Researcher: The target is the HTH-type transcriptional regulator ImmR from Oceanobacillus.

Target sequence: MKILSQRLREAREKAGLKQIEASKLLGISNGTLSGYEREYRDPDTDTLHKMANLYGVSVDWLLGKSMSPSTKDTSRPEPMSEQDTLMFRNWKRMTEDEKEEALNVIQYILYRKKTNNGNANQND

Starting minibinder: SNMTREEQIKWLKMRAAVLEMMLGNVEALIKKHGTAASPELREFAAELRQRIKRTKARIAELEQ

Folding the sequences together gives this model.
Amino acid sequence: MKILSQRLREAREKAGLKQIEASKLLGISNGTLSGYEREYRDPDTDTLHKMANLYGVSVDWLLGKSMSPSTKDTSRPEPMSEQDTLMFRNWKRMTEDEKEEALNVIQYILYRKKTNNGNANQND
Amino acid sequence: SNMTREEQIKWLKMRAAVLEMMLGNVEALIKKHGTAASPELREFAAELRQRIKRTKARIAELEQ
């Protein structure tokens, strides 16, 4: 409990959020959020997940994980695969003209399939 | 190029569908990775949403 309240405050401050801002985004009162950070009360599981998402941290880290092994909660989020990262990184590097061309190519391919079920393989 | 108004609308509707498919894939990655999803991935989702909005606005303008 002490670790949770301490890490909740730390995570909020690192996210650059004042208590009043974070409480509005979470849909709770400022007094309720203050109570969580001062160890006056504990958040329920749903609220804890919302806080973790808002602050960009894991639930396992907030809870100090030293208390139990969890089947689905980990102290470290699973990293994104190289292939997943490559997809949006390539898009980000493209100029606006290149993005338009890529979308046009995808649309042309889909258009051809819709209007013509046959392809070069039909003649073989 | 010399597309009719109706052909432009069809082309833009296809554009919106492609963007929505891309957004669905990105949103699935964000859900899968939770806090490990990079902030840049969320920025990419936001860009796709803006492109969909603009594409649909253009369609509505042409359908007037």

Modeller: All structures and binding effects here are computed predictions, not measurements.

Researcher: The first candidate is R51V. Binder R51 lies against target W91 and forms a salt bridge with E96, near the like charge of K99. What happens?

Modeller: It ranks far worse, and the binder cannot be placed reliably. Valine may be too short and nonpolar for these charged surroundings.

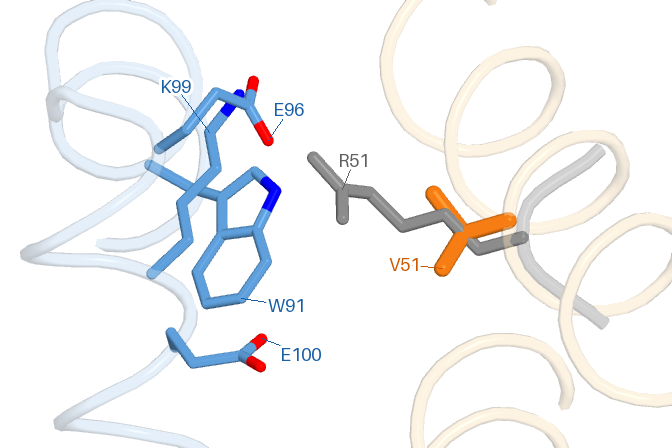
Binder R51V, with the old side chain gray, the new one orange, and target W91, E96, K99 and E100 blue. In every panel, a dashed line is a polar contact in that particular model; only those that persist from model to model count as bonds in the text.

Researcher: What about R15M? Binder R15 pairs with target E100, hydrogen bonds to N104 and Q107, and rests against L103 and Q107.

Modeller: It is predicted to weaken binding greatly. No dependable binding arrangement emerges, probably because methionine offers length without arginine's charge or hydrogen bond donors.

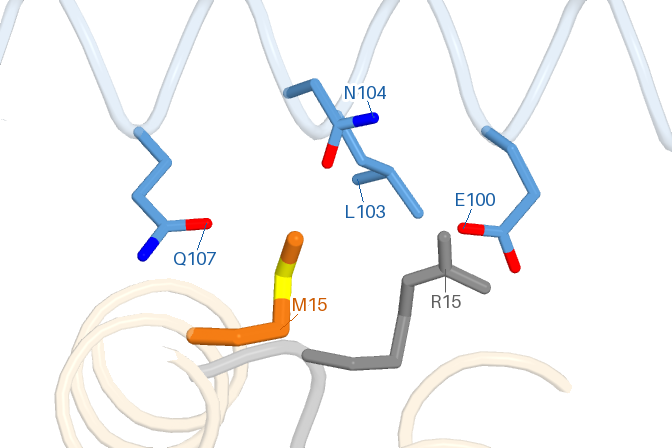
Binder R15M beside target E100, L103, N104 and Q107.

Researcher: And L29V+H33E? Binder L29 touches target D84, while H33 touches target M80 and hydrogen bonds to the E78 backbone.

Modeller: The pair ranks worse, and its placement is uncertain. Glutamate may be repelled by this acidic patch, or valine may reach too little of it; their effects cannot be separated.

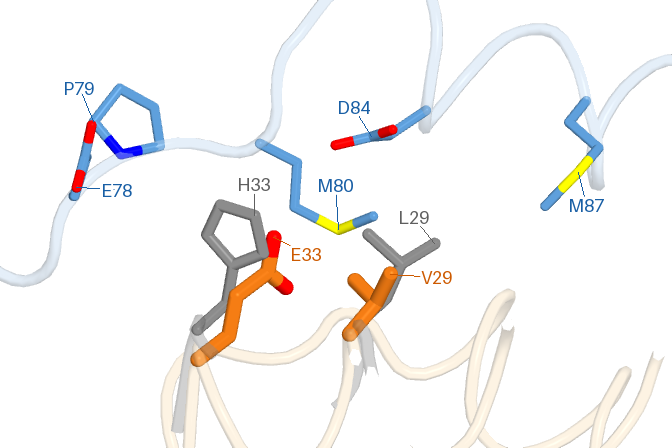
Binder L29V+H33E laid onto the parent's pose, near target E78, M80 and D84.

Researcher: V26A changes a residue in the binder's first helix with no consistent target contact. Does it matter?

Modeller: It is predicted to be helpful and enters the parent sequence. Alanine makes no consistent contact either, and binder A36 loses touch with target P77, so the contacts don't explain the gain.

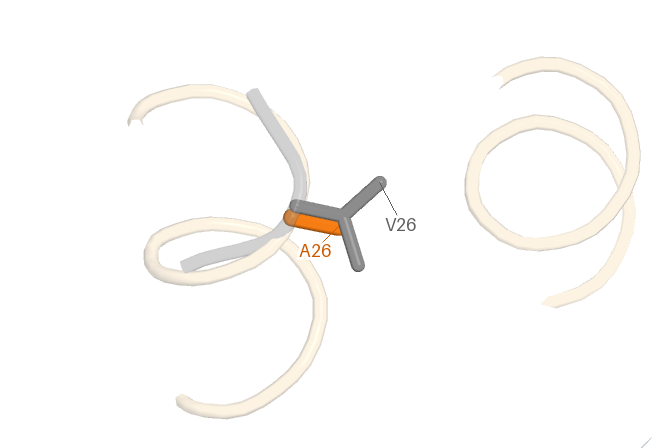
Binder V26A, with no target residue close enough to draw.

Researcher: How does R51K fare, replacing the arginine that meets target W91 and E96?

Modeller: It ranks about the same and is not kept. Lysine loses the W91 contact but preserves the E96 salt bridge, making it a plausible stand-in.

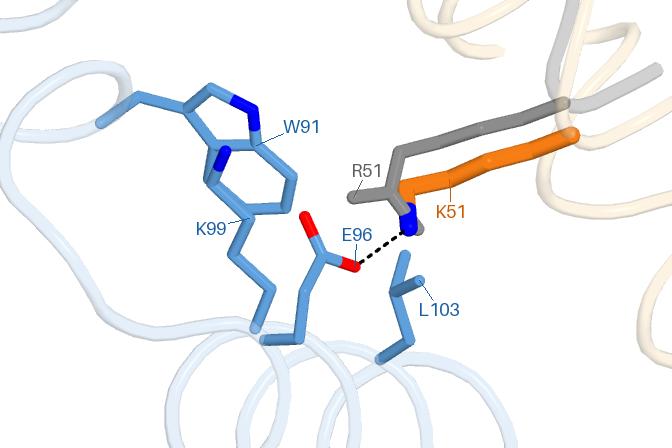
Binder R51K among target W91, E96, K99 and L103.

Researcher: What of H33R? The histidine sits against target E78 and M80 and bonds to the E78 backbone.

Modeller: It is predicted to be very harmful. The binder shifts, arginine finds no lasting partner, and binder L41 and E43 lose target M80 and K92, respectively. The compact histidine ring may fit this target loop as a long, flexible chain cannot.

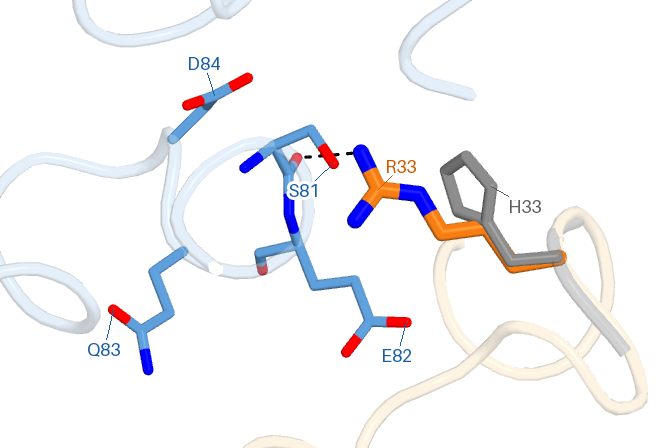
Binder H33R, with the parent laid onto the new pose, near target S81, E82, Q83 and D84.

Researcher: L41A shortens a side chain in the binder's second helix that touches target M80 and F88. What follows?

Modeller: It ranks better and joins V26A in the parent sequence. Alanine keeps both contacts, binder A26 and L29 now reach target F88, and binder E40 meets target R89. Less bulk probably lets the helices settle more closely around F88.

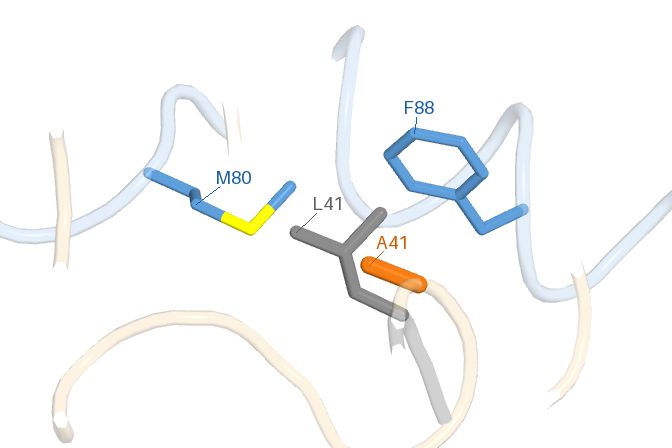
Binder L41A facing target M80 and F88.

Researcher: And R51H? In this parent, the arginine pairs with target E96 and lies near K99.

Modeller: It is predicted to be harmless, but is not adopted. Histidine loses the salt bridge and only grazes target L103, so that bridge seems dispensable here. Valine's trouble may instead reflect its nonpolar, branched shape, although it appears in a different parent.

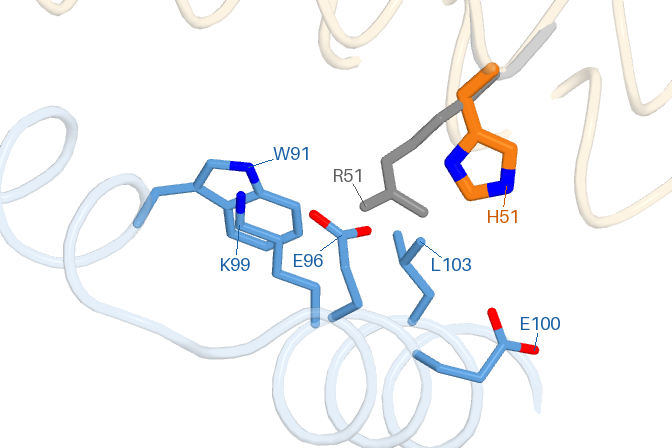
Binder R51H near target W91, E96, K99, E100 and L103.

Researcher: F44Y adds a hydroxyl to the binder ring lying against target F88 and W91. What does that do?

Modeller: The ranking hardly moves, and the parent stays. Tyrosine retains both contacts, suggesting there is room for the hydroxyl.

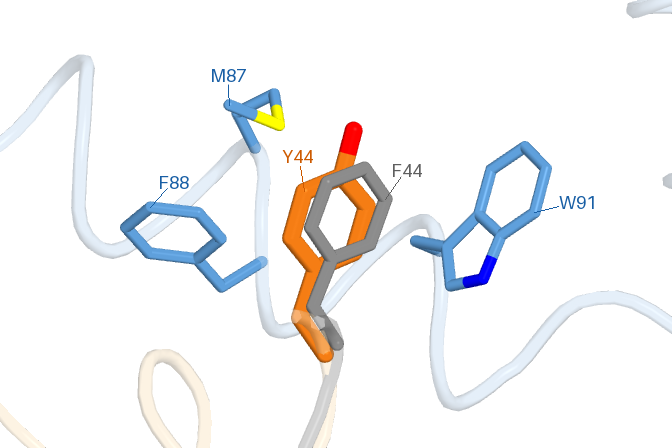
Binder F44Y beside target M87, F88 and W91.

Researcher: What about F44K, at that same contact with target F88 and W91?

Modeller: It ranks far worse, with no trustworthy placement of the binder. Burying a charge against this hydrophobic patch is probably costly.

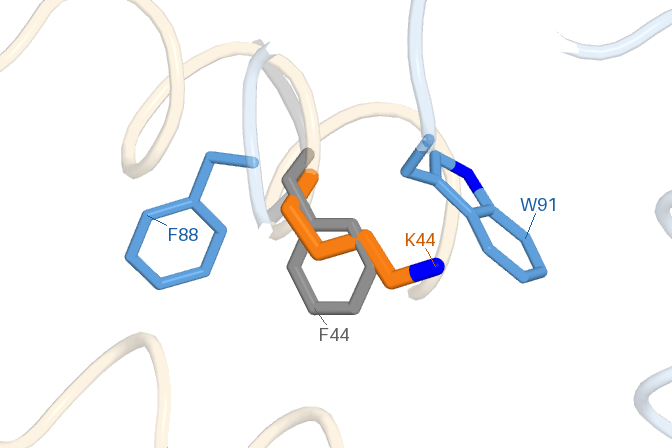
Binder F44K laid onto the parent's pose, beside target F88 and W91.

Researcher: V18I enlarges a binder residue touching target I106 and Q107. How does it rank?

Modeller: About level with the parent, which is retained. Isoleucine keeps those neighbours and adds target L110, while binder M22 loses target W91. The two changes may offset each other.

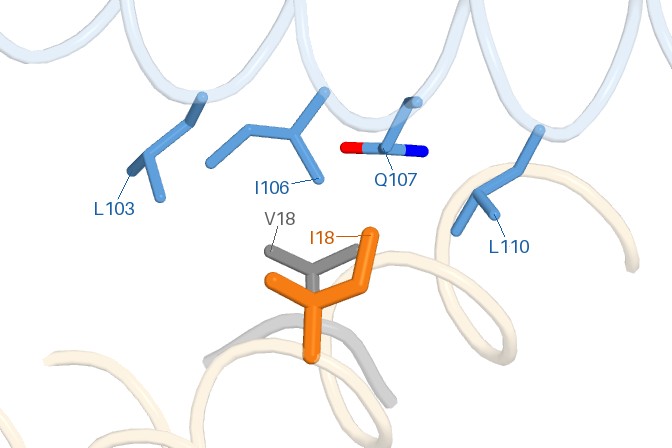
Binder V18I among target L103, I106, Q107 and L110.

Researcher: And F44T, which removes the ring facing target F88 and W91?

Modeller: It is predicted to leave binding about unchanged and is not carried forward. Threonine still touches both residues. With tyrosine also tolerated, staying uncharged appears to matter more here than being aromatic.

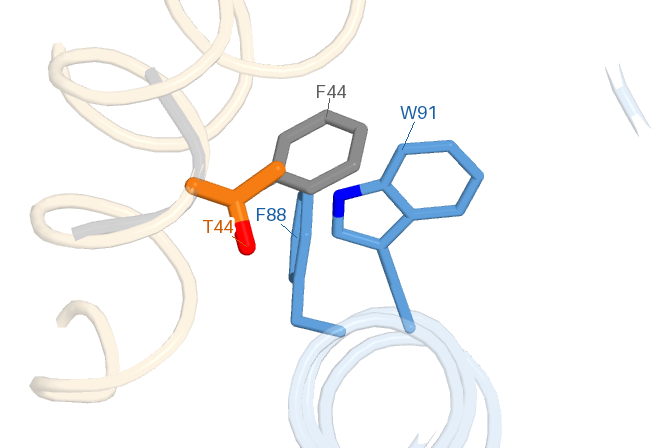
Binder F44T, with the parent laid onto the new pose, beside target F88 and W91.

Researcher: A36K alters the binder's loop where it rests on target P77. What is the effect?

Modeller: It is predicted to be harmless, with no change of parent. Lysine touches target P77 and E78 without forming a salt bridge, and binder R15 loses its packing against target Q107. This loop position may be exposed enough to accept varied side chains.

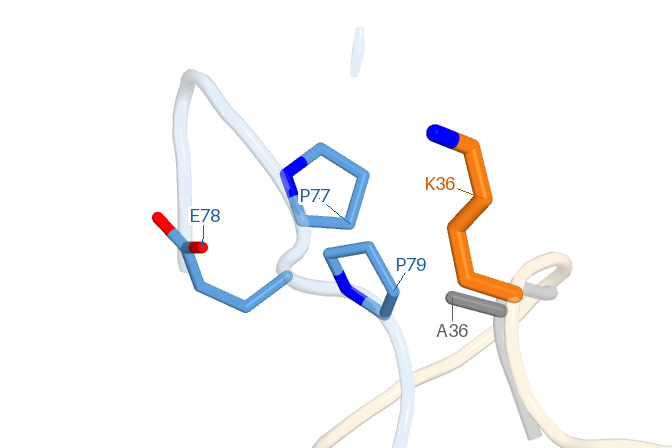
Binder A36K beside target P77, E78 and P79.

Researcher: How about R15Q+H33W? Binder R15 engages target E100, L103, N104 and Q107; binder H33 lies along target E78, P79 and M80, bonding to the E78 backbone.

Modeller: Together they are predicted to weaken binding sharply. Glutamine loses the salt bridge and merely brushes N104 and Q107, while tryptophan keeps the loop packing without the hydrogen bond. Either loss could contribute, as both positions are sensitive to single substitutions.

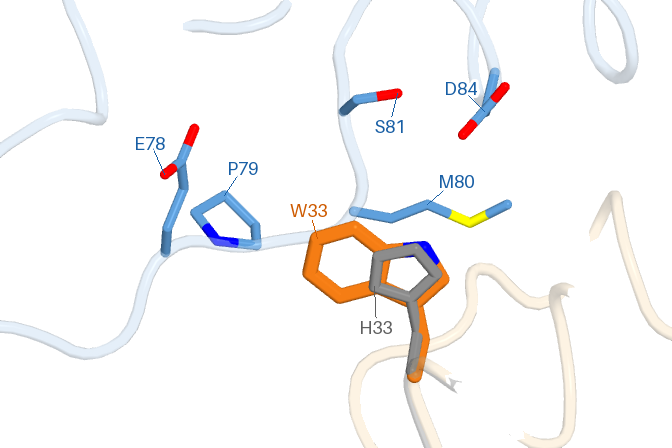
Binder H33W, with the parent laid onto the new pose, near target E78, P79, M80 and D84.

Researcher: What about T35V+A36G? In the binder's loop, T35 skims target P77 and A36 rests against it.

Modeller: The candidate ranks much like the parent and is not kept. Valine now lies against P77, and glycine makes a backbone-to-backbone hydrogen bond with target M80. The loop seems to trade one comparable arrangement for another.

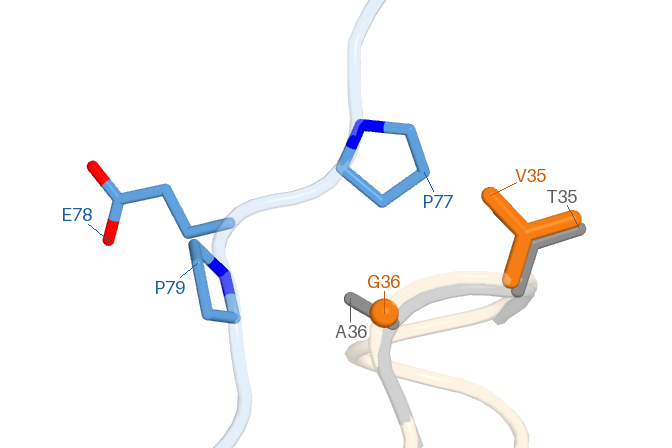
Binder T35V+A36G near target P77, E78 and P79.

Researcher: E40K reverses a charge. Binder E40 touches target F88 and R89, forming a salt bridge with the latter. How does it fare?

Modeller: It is predicted to be harmful. Lysine still touches R89, but the bridge is gone, and both it and binder A26 lose F88. Replacing an attractive pair with like charges is the likely cause.

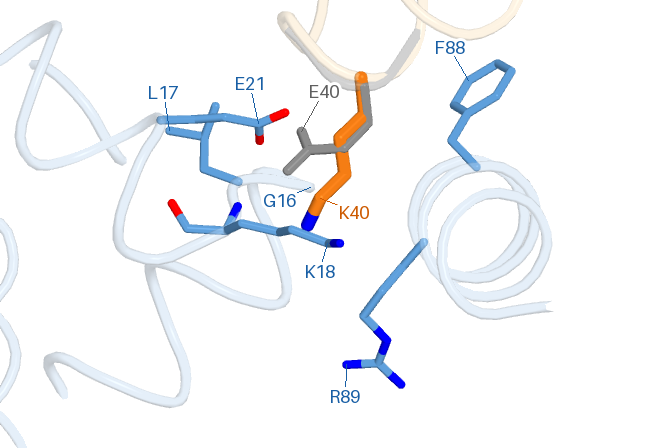
Binder E40K, with the parent laid onto the new pose, near target residues including K18, E21, F88 and R89.

Researcher: And W11H+M14Q? Binder W11 lies against target N104, Q107 and Y108, with a backbone hydrogen bond to Q107. Binder M14 touches target Q107 and Y111.

Modeller: The pair is predicted to strengthen binding and enters the parent sequence. Histidine gives up tryptophan's packing but keeps the backbone bond, glutamine keeps methionine's contacts, and each adds a hydrogen bond to Q107. Binder M21 also reaches target L110, while binder R15 stops packing against Q107. Polar partners may suit the Q107 amide, though neither substitution can be credited alone.

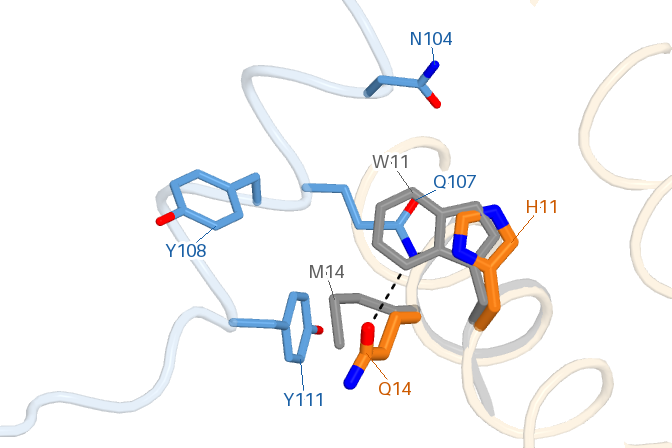
Binder W11H+M14Q beside target N104, Q107, Y108 and Y111.

Researcher: Which design ranks best overall?

Modeller: The one carrying W11H+M14Q+V26A+L41A. It ranks far better than the start, and its interface is predicted with confidence.

Its sequence: SNMTREEQIKHLKQRAAVLEMMLGNAEALIKKHGTAASPEAREFAAELRQRIKRTKARIAELEQ

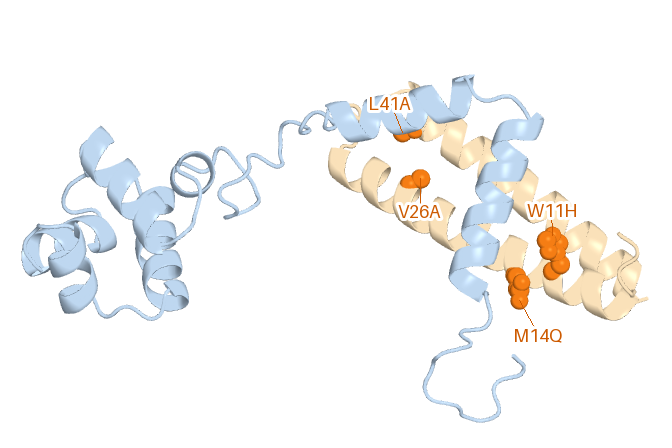
The whole complex, with the target pale blue, the binder pale orange and the W11H+M14Q+V26A+L41A side chains as orange spheres.

Researcher: So what does this target want from a binder?

Modeller: On the binder's first helix, the predictions favor arginine at 15 for target E100, N104 and Q107, and histidine at 33 for the target backbone at E78 and P79. They also favor histidine and glutamine together at binder 11 and 14, bonding to target Q107. Between these polar sites, hydrophobic binder residues 18, 19, 21 and 22 cover target W91, L103, I106 and L110.

Around target F88, they favor small alanines at binder 26 and 41, an uncharged side chain at 44, and glutamate at 40 to pair with target R89. Binder loop positions 35 and 36 appear permissive, and 51 accepts arginine, lysine or histidine. The predictions argue against positive charge at binder 40 or 44, valine at 51, and giving up R15 or H33.